Target, a HIT family protein from Hahellaceae: MQWLSLAVSDCRFCGLVKGTETASVIHQDKDCLAMMDLFPISPGHLLIVPTRHVERFDELTLEELDALSRMTHKLSAAVMLTQLKAKQRPDGYNILNNNGTVAQQHLPHLHIHIIPRYKRDLLKVTGHLFLHAPGLFIAKARRKRLDEQAQLLGSSLAGL

Starting binder, a 119-residue nanobody (VHH): QVQLVESGGGLVQAGGSLRLSCAASGSISSNNIMGWYRQAPGKQRELVATINIQGYKYYADSVKGRFTISRDNAKNTVYLQMNSLKPEDTAVYYCRHLGLGDDGITDYWGQGTQVTVSS

In silico complex, binder last:
């Protein structure tokens, strides 16, 4: 993403919350929206956002923090239970939340990444996470794959 | 291809109620969002309400507490119950079907149904 408007009407996450934009949604309720990342750095890479347009983690109300944290915890469990890579469950995950443009927050709506990890993915995932050089790119994932992963994660989530 | 058939518009006095319906037919994706938008004369089309396949509802501030969106997934039909209608609600109401399936994003609009609220 090259640049984003700071206005609520131009925010993609706000559009997803309002239902004027679409994504491979895992879960939505009054407090949170969870969806697959379009440019996953690992199979099952997902995002969790608060429904209110808030930019940084420190700007959450305590009620919002509680809801977002509980959803992140529950989705982390769902990630570990789900075969997100051809017959394979993740071996671990990272939780990442960038706050501020200098901390690589490119979208001005708070979002929490859950990035599933698999044995022997260190060089590949490290390249995407930490070597954000201009020539290093992340491919857009196929919609069908993302929809299948979202459905599997949603099923695992409901079983918790 | 998705076809949308809207019904239920008409003339009503302020304070009255109307129920709009929009039946979707054709190649309906399993992952979709349906919604209602409206356009008053001389104004831009604005969001009224949406409902996703999981049943999550979103309302514009101007209609919260007065309008209720619902859907019948078996009939692929979305409804808008409009209570406590005001002259400001006068507009053409459009049904929208936003689908996410194997062939990508599809975006279909109905032809619109007129709602007129007399004072």
């Amino acid at each position: 993403m090259q640049w984003l408007s700071l206005a609520v009407s131009d925010c993609r996450f706000c559009g997803l919350v309002k239902g004027t934009e679409t994504a491979s949604v895992i879960h939505q309720d009054k407090d949170c929206l969870a969806m697959m990342d379009l440019f996953p750095i690992s199979p099952g890479h997902l995002l969790i956002v608060p429904t209110r347009h808030v930019e940084r983690f420190d700007e959450l109300t305590l009620e919002e923090l509680d809801a977002l944290s509980r959803m992140t915890h529950k989705l982390s469990a769902a990630v570990m239970l789900t075969q997100l890579k051809a017959k394979q469950r993740p071996d671990g995950y990272n939780i990442l939340n960038n706050n501020g443009t200098v901390a690589q927050q490119h979208l001005p709506h708070l979002h929490i990444h859950i990035i599933p990890r698999y044995k022997r993915d260190l060089l590949k995932v490290t390249g995407h996470l930490f070597l954000h050089a201009p020539g290093l790119f992340i491919a857009k994932a196929r919609r069908k794959r993302l929809d299948e992963q979202a459905q599997l994660l949603g099923s695992s989530l409901a079983g918790l | 291809q998705v076809q949308l058939v809207e019904s239920g518009g008409g003339l009503v006095q302020a304070g009255g109620s109307l129920r709009l319906s929009c039946a979707a037919s054709g190649s309906i994706s399993s992952n979709n969002i349906m919604g209602w938008y409206r356009q008053a004369p001389g104004k831009q089309r604005e969001l009224v309400a949406t409902i996703n396949i999981q049943g999550y509802k979103y309302y514009a501030d101007s209609v919260k507490g007065r309008f209720t969106i619902s859907r019948d997934n078996a009939k692929n039909t979305v409804y808008l119950q409009m209570n406590s209608l005001k002259p400001e609600d006068t507009a053409v109401y459009y049904c929208r079907h936003l689908g996410l399936g194997d062939d990508g994003i599809t975006d279909y609009w109905g032809q619109g149904t007129q709602v007129t609220v007399s004072s």

The site comprised target residues Val17 to Lys30, which include a loop and a short strand, and a second segment running from Lys140 into a helix bearing Arg143, Asp147, Ala150 and Gln151. Initially, the binder's CDR1 lay against target Gly19 and Thr22, CDR2 met target Lys18, Gln28 and Asp29, and CDR3 spanned both segments. Numbering is sequential along each chain and follows no antibody scheme.

All structures and binding effects described here were computed, and none was measured. Each step mutated the parent sequence, meaning the best design up to that point.

## Step 1: I33V and G101D

Binder Ile33 in CDR1 rested on target Gly19 and Thr22, while Gly101 in CDR3 only grazed target Arg143. Together, I33V and G101D were predicted to improve binding, and both entered the parent sequence. Val33 retained only the Gly19 contact, and Asp101 remained marginal to Arg143. These contacts did not explain the gain, and neither mutation could be credited alone.

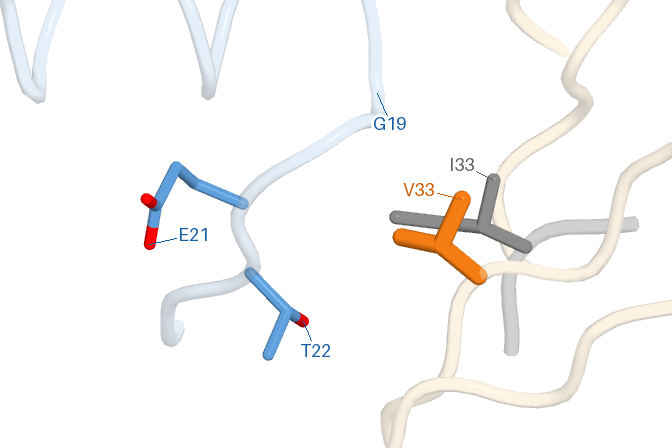
I33V with target Gly19, Glu21 and Thr22; close-ups show the old side chain in gray, the new one in orange and target residues in blue. Only one of the repeated predictions is pictured each time, with dashes for its possible hydrogen bonds; a bond that most other predictions lack is treated as absent in the text.

## Step 2: R96I

R96I replaced a CDR3 arginine that brushed target Thr20. The mutation was predicted to be harmful and was dropped. Ile96 scarcely reached target Leu6, although binder Asp102 gained a backbone hydrogen bond to target Lys140 and binder Ile105 met target Glu21. The contacts offered no clear cause for the decline.

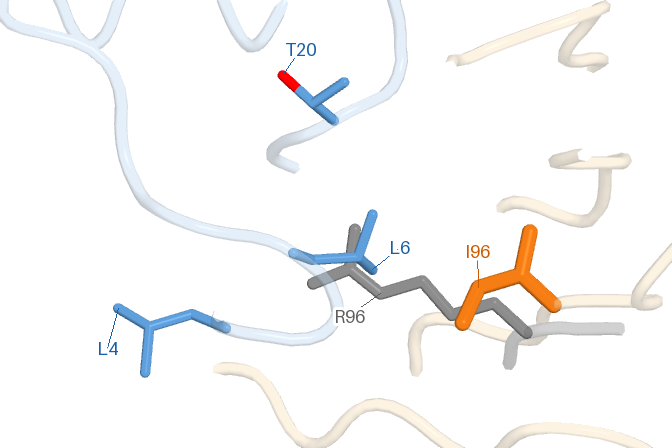
R96I with target Leu4, Leu6 and Thr20.

## Step 3: K57P

Binder Lys57 in CDR2 had no lasting contact with the target. K57P was predicted to be helpful and was carried forward. Pro57 also stayed off the target, but neighboring Tyr56 gained a hydrogen bond to the backbone of target Lys30, while binder Leu100 left target Ala23. Proline restricts the backbone and may have steadied CDR2 in a useful shape.

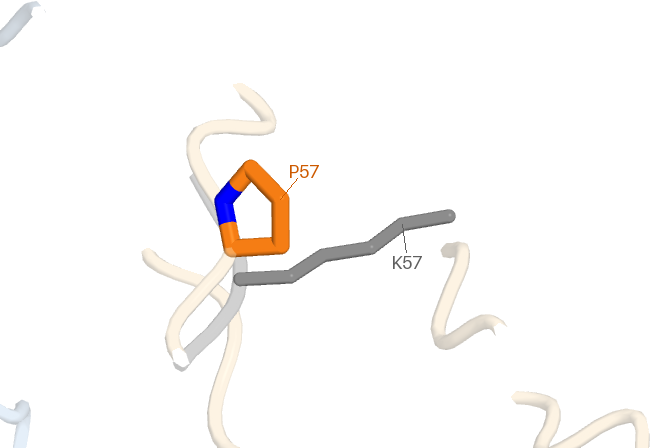
K57P, with no target residue close enough to draw.

## Step 4: I53S

I53S put a small polar residue in place of CDR2 Ile53, which did not consistently touch the target. It was predicted to be harmless but of no benefit, so the parent sequence kept isoleucine. Ser53 formed no persistent contact either, in keeping with the neutral result.

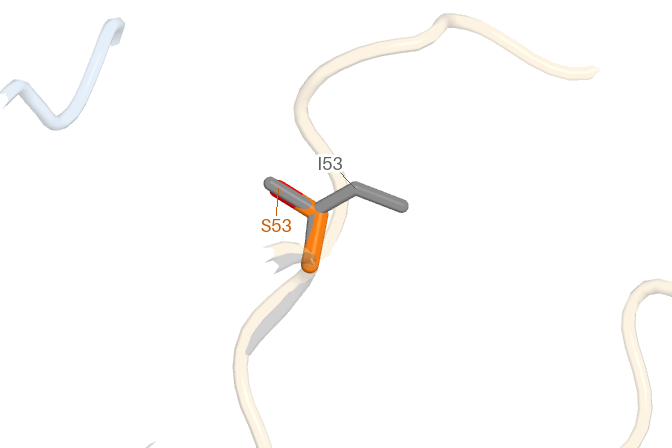
I53S, with no target residue near enough to be shown.

## Step 5: S30W

Binder Ser30 in CDR1 made only glancing contact with target Asp147. S30W was predicted to improve binding greatly and joined the parent sequence. Trp30 lay across target Asp147, Ala150 and Gln151. Binder Asn31 gained a backbone hydrogen bond to target Thr22 while losing a bond to the Ala23 backbone, and binder Val33 and Gln54 settled against target Thr22 and Ile26, respectively. The broad indole ring probably covered helix surface that serine could not reach.

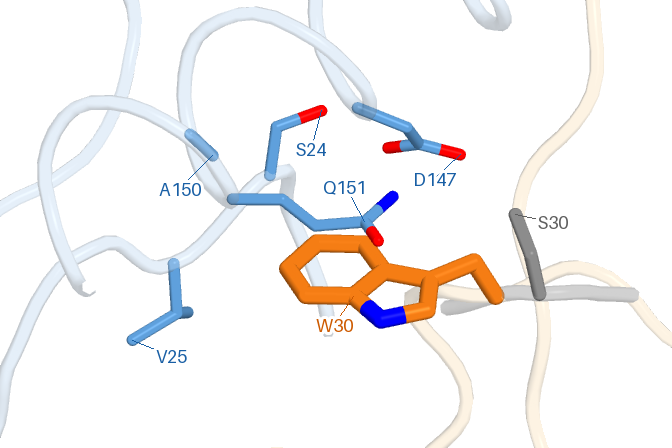
S30W with target Ser24, Val25, Asp147, Ala150 and Gln151.

## Step 6: W30Y

W30Y substituted a smaller aromatic residue for the binder tryptophan lying on target Asp147, Ala150 and Gln151. This was predicted to impair binding, and Trp30 stayed. Tyr30 reached only Gln151. Binder Asn31 picked up target Ser24, but the packing that Val33 and Gln54 had just gained disappeared. An aromatic ring alone seemed insufficient, suggesting that tryptophan's size and shape mattered.

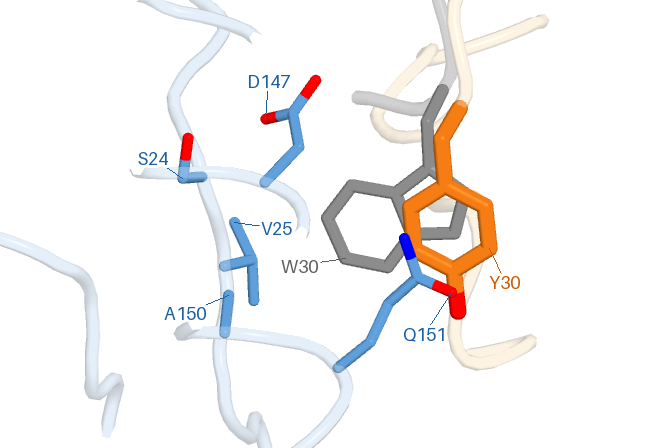
W30Y with target Ser24, Val25, Asp147, Ala150 and Gln151.

## Step 7: N31Y and G99L

Binder Asn31 hydrogen-bonded to target Asp147 and, through its backbone, to target Thr22, which binder Gly99 touched only lightly. Combining N31Y with G99L was predicted to be very harmful, and neither was kept. Tyr31 spread over target Ala23 to Val25, Asp147 and Ala150 and bonded to the Val25 backbone, but lost the Asp147 hydrogen bond. Leu99 found no stable partner, and binder Trp30 left Ala150. Tyrosine may have competed with Trp30 for space, although G99L could also have been responsible.

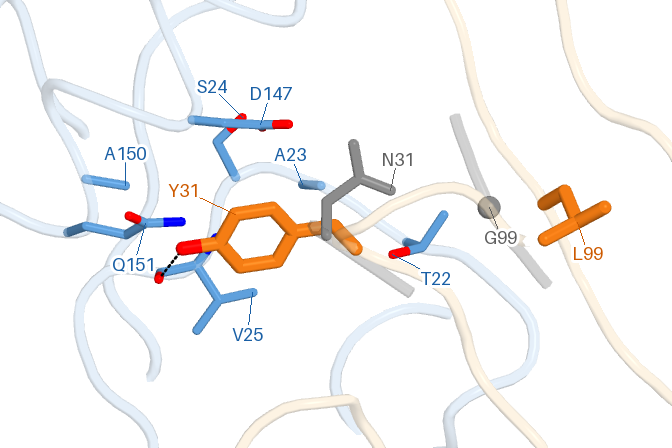
N31Y and G99L with target Thr22 to Val25, Asp147, Ala150 and Gln151.

## Step 8: L98N and L100I

In CDR3, Leu98 covered target Thr20, Glu21 and Thr22, and Leu100 sat against target Thr22 and Arg143. L98N with L100I was predicted to impair binding severely, so both leucines remained. Asn98 hydrogen-bonded to the Thr20 backbone but packed only against Thr22, while Ile100 kept only Arg143. New hydrogen bonds apparently failed to repay the lost nonpolar cover of the loop, though the mutations were not separated.

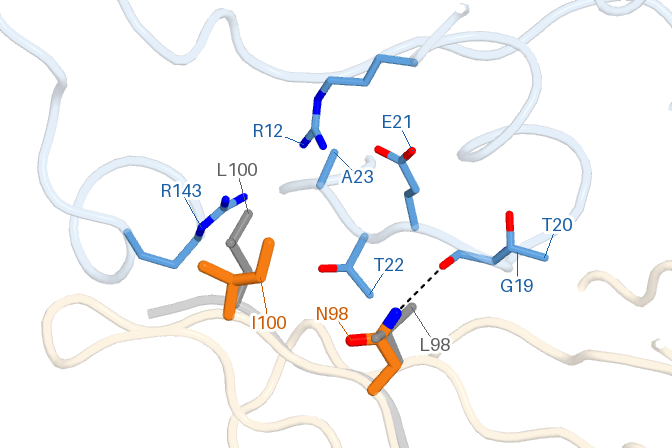
L98N and L100I with target Arg12, Gly19 to Ala23 and Arg143.

## Step 9: L98E

L98E changed only binder Leu98, the residue covering target Thr20 to Thr22. Predicted to be strongly harmful, it was discarded. Glu98 still touched Glu21 and Thr22, but brought its negative charge close to that of Glu21. Repulsion probably added to the cost of replacing a hydrophobic side chain with a polar one.

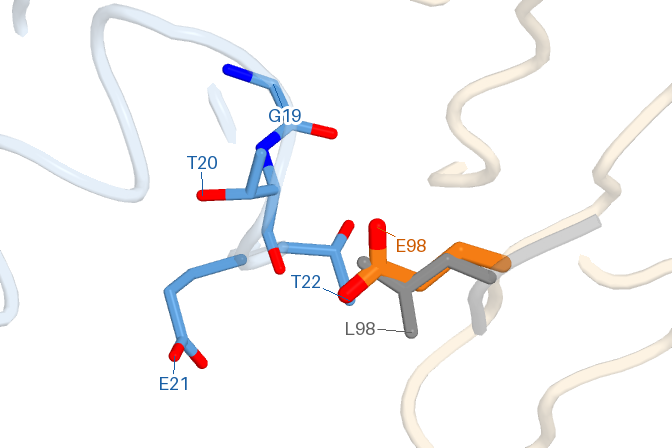
L98E with target Gly19, Thr20, Glu21 and Thr22.

## Step 10: W30R and R96L

W30R and R96L replaced binder Trp30, on target Asp147, Ala150 and Gln151, and binder Arg96, at the edge of target Thr20. The pair was predicted to impair binding and was not adopted. Arg30 leaned on Asp147 and hydrogen-bonded to Gln151 but missed Ala150, and Leu96 had no regular target contact. Both positions had been sensitive to single mutations, so either could have contributed.

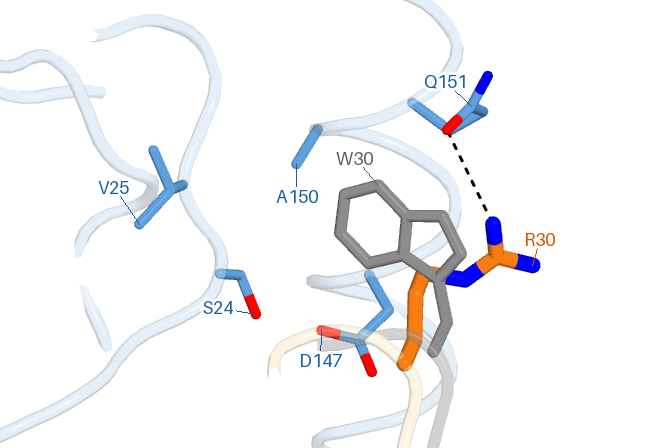
W30R with target Ser24, Val25, Asp147, Ala150 and Gln151.

## Step 11: Y56N

Binder Tyr56 in CDR2 lay against target Gln28 and Asp29 and hydrogen-bonded to the Lys30 backbone. Y56N was predicted to impair binding sharply, leaving the parent sequence unchanged. Asn56 touched Gln28 and bonded to its backbone but reached neither Asp29 nor Lys30. The shorter side chain probably could not match tyrosine's reach and flat packing surface.

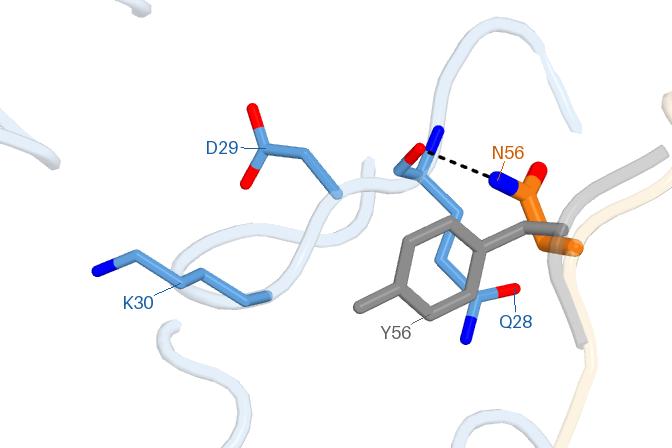
Y56N with target Gln28, Asp29 and Lys30.

## Step 12: D102L

Binder Asp102 in CDR3 formed a salt bridge with target Arg142 and a hydrogen bond to the Arg143 backbone. D102L was predicted to be highly harmful and was rejected. Leu102 still rested on Arg142 but made neither polar interaction, and binder Asn31 lost its hold on target Asp147. This basic patch appeared to favor a carboxylate over a hydrophobic group of similar size.

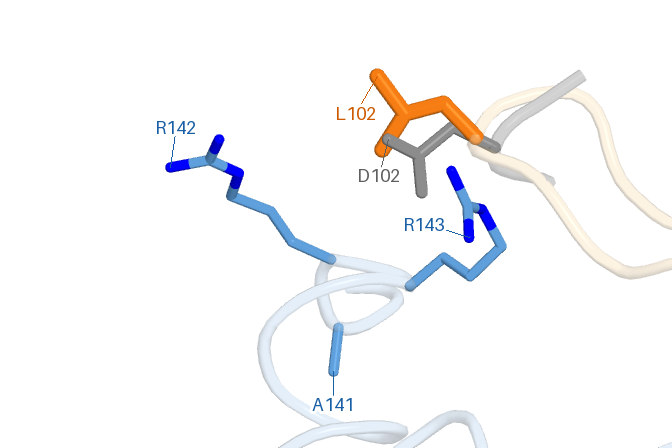
D102L with target Ala141, Arg142 and Arg143.

## Step 13: I53S

I53S was applied again, now to a parent sequence containing Trp30, in which Ile53 still lacked a steady target partner. This time it was predicted to be very harmful, and it was set aside. Ser53 remained off the target, yet binder Trp30, Asn31 and Gln54 lost their packing against target Ala150, Asp147 and Ile26, respectively. Ile53 may have indirectly supported the arrangement that arose with Trp30, which would explain why its replacement had mattered little before.

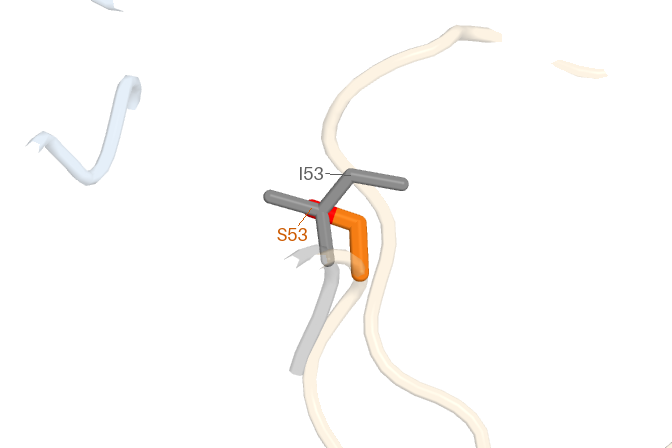
I53S, with no target residue within drawing distance.

## Step 14: N31K

N31K replaced the binder asparagine bonded to target Thr22 and Asp147. The mutation was predicted to impair binding greatly and was not retained. Lys31 touched Asp147 but made neither hydrogen bond, and binder Trp30 lost its packing along the target helix. Despite a charge complementary to Asp147, the long side chain may have dislodged its neighbor.

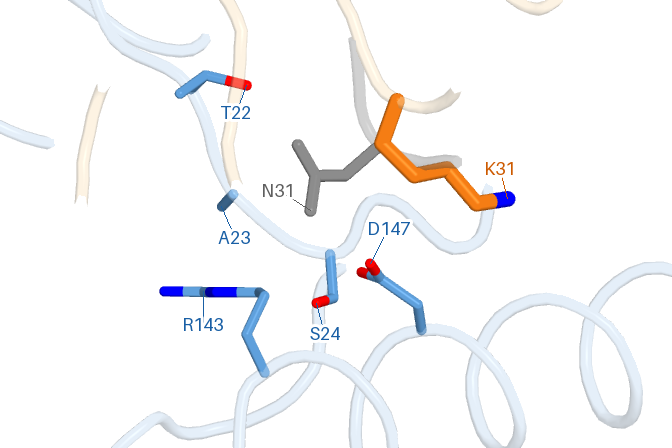
N31K with target Thr22, Ala23, Ser24, Arg143 and Asp147.

## Step 15: N31D and Y58F

N31D altered the same partner of target Thr22 and Asp147, while Y58F removed the hydroxyl from a CDR2 tyrosine resting on target Lys18. The combination was predicted to be severely harmful and was dropped. Phe58 preserved the Lys18 contact. Asp31 formed hydrogen bonds involving target Val25, Arg143 and Asp147, but placed a negative charge beside Asp147. That repulsion was the likelier cause, although Y58F was never tested alone.

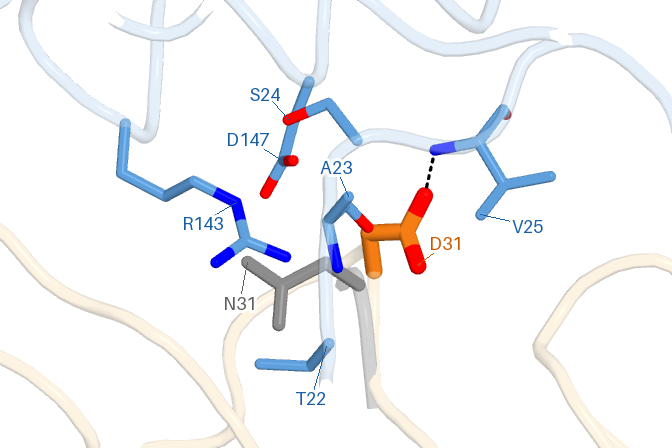
N31D with target Thr22 to Val25, Arg143 and Asp147.

## Final design

The best design overall carried S30W, I33V, K57P and G101D: QVQLVESGGGLVQAGGSLRLSCAASGSISWNNVMGWYRQAPGKQRELVATINIQGYPYYADSVKGRFTISRDNAKNTVYLQMNSLKPEDTAVYYCRHLGLDDDGITDYWGQGTQVTVSS

It was predicted to bind far better than the starting nanobody, and its interface was modelled with confidence.

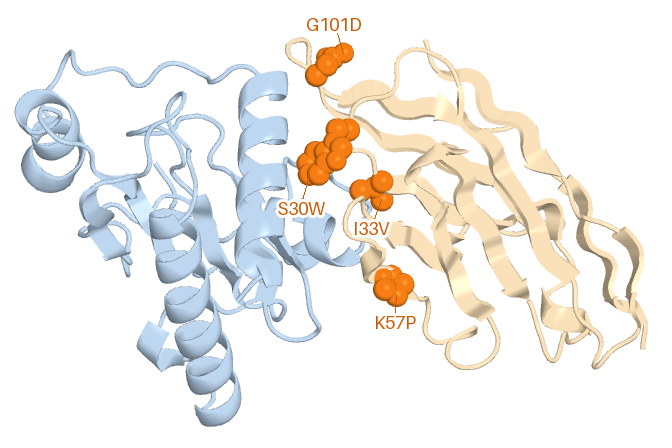
The whole final complex, with the target in pale blue, the binder in pale orange and side chains that differ from the start as orange spheres.

## What the predictions favored

In CDR1, the predictions favored tryptophan at position 30 to cover the target helix, beside a compact, neutral Asn31 bonded to target Thr22 and Asp147. In CDR2, they favored the long aromatic Tyr56 across target Gln28 to Lys30, with Pro57 and Ile53 apparently helping indirectly. Binder Thr50, Asn52 and Gln54 added hydrogen bonds but were never varied. In CDR3, they favored hydrophobic Leu98 on the target's Thr20 to Thr22 loop, accompanied by Leu100, and acidic Asp102 against target Arg142.

The predictions argued against placing negative charges next to target Glu21 or Asp147, shrinking the aromatic residues at binder positions 30 and 56, enlarging residue 31, or making Arg96 or Asp102 hydrophobic. New hydrogen bonds did not rescue designs that gave up established packing.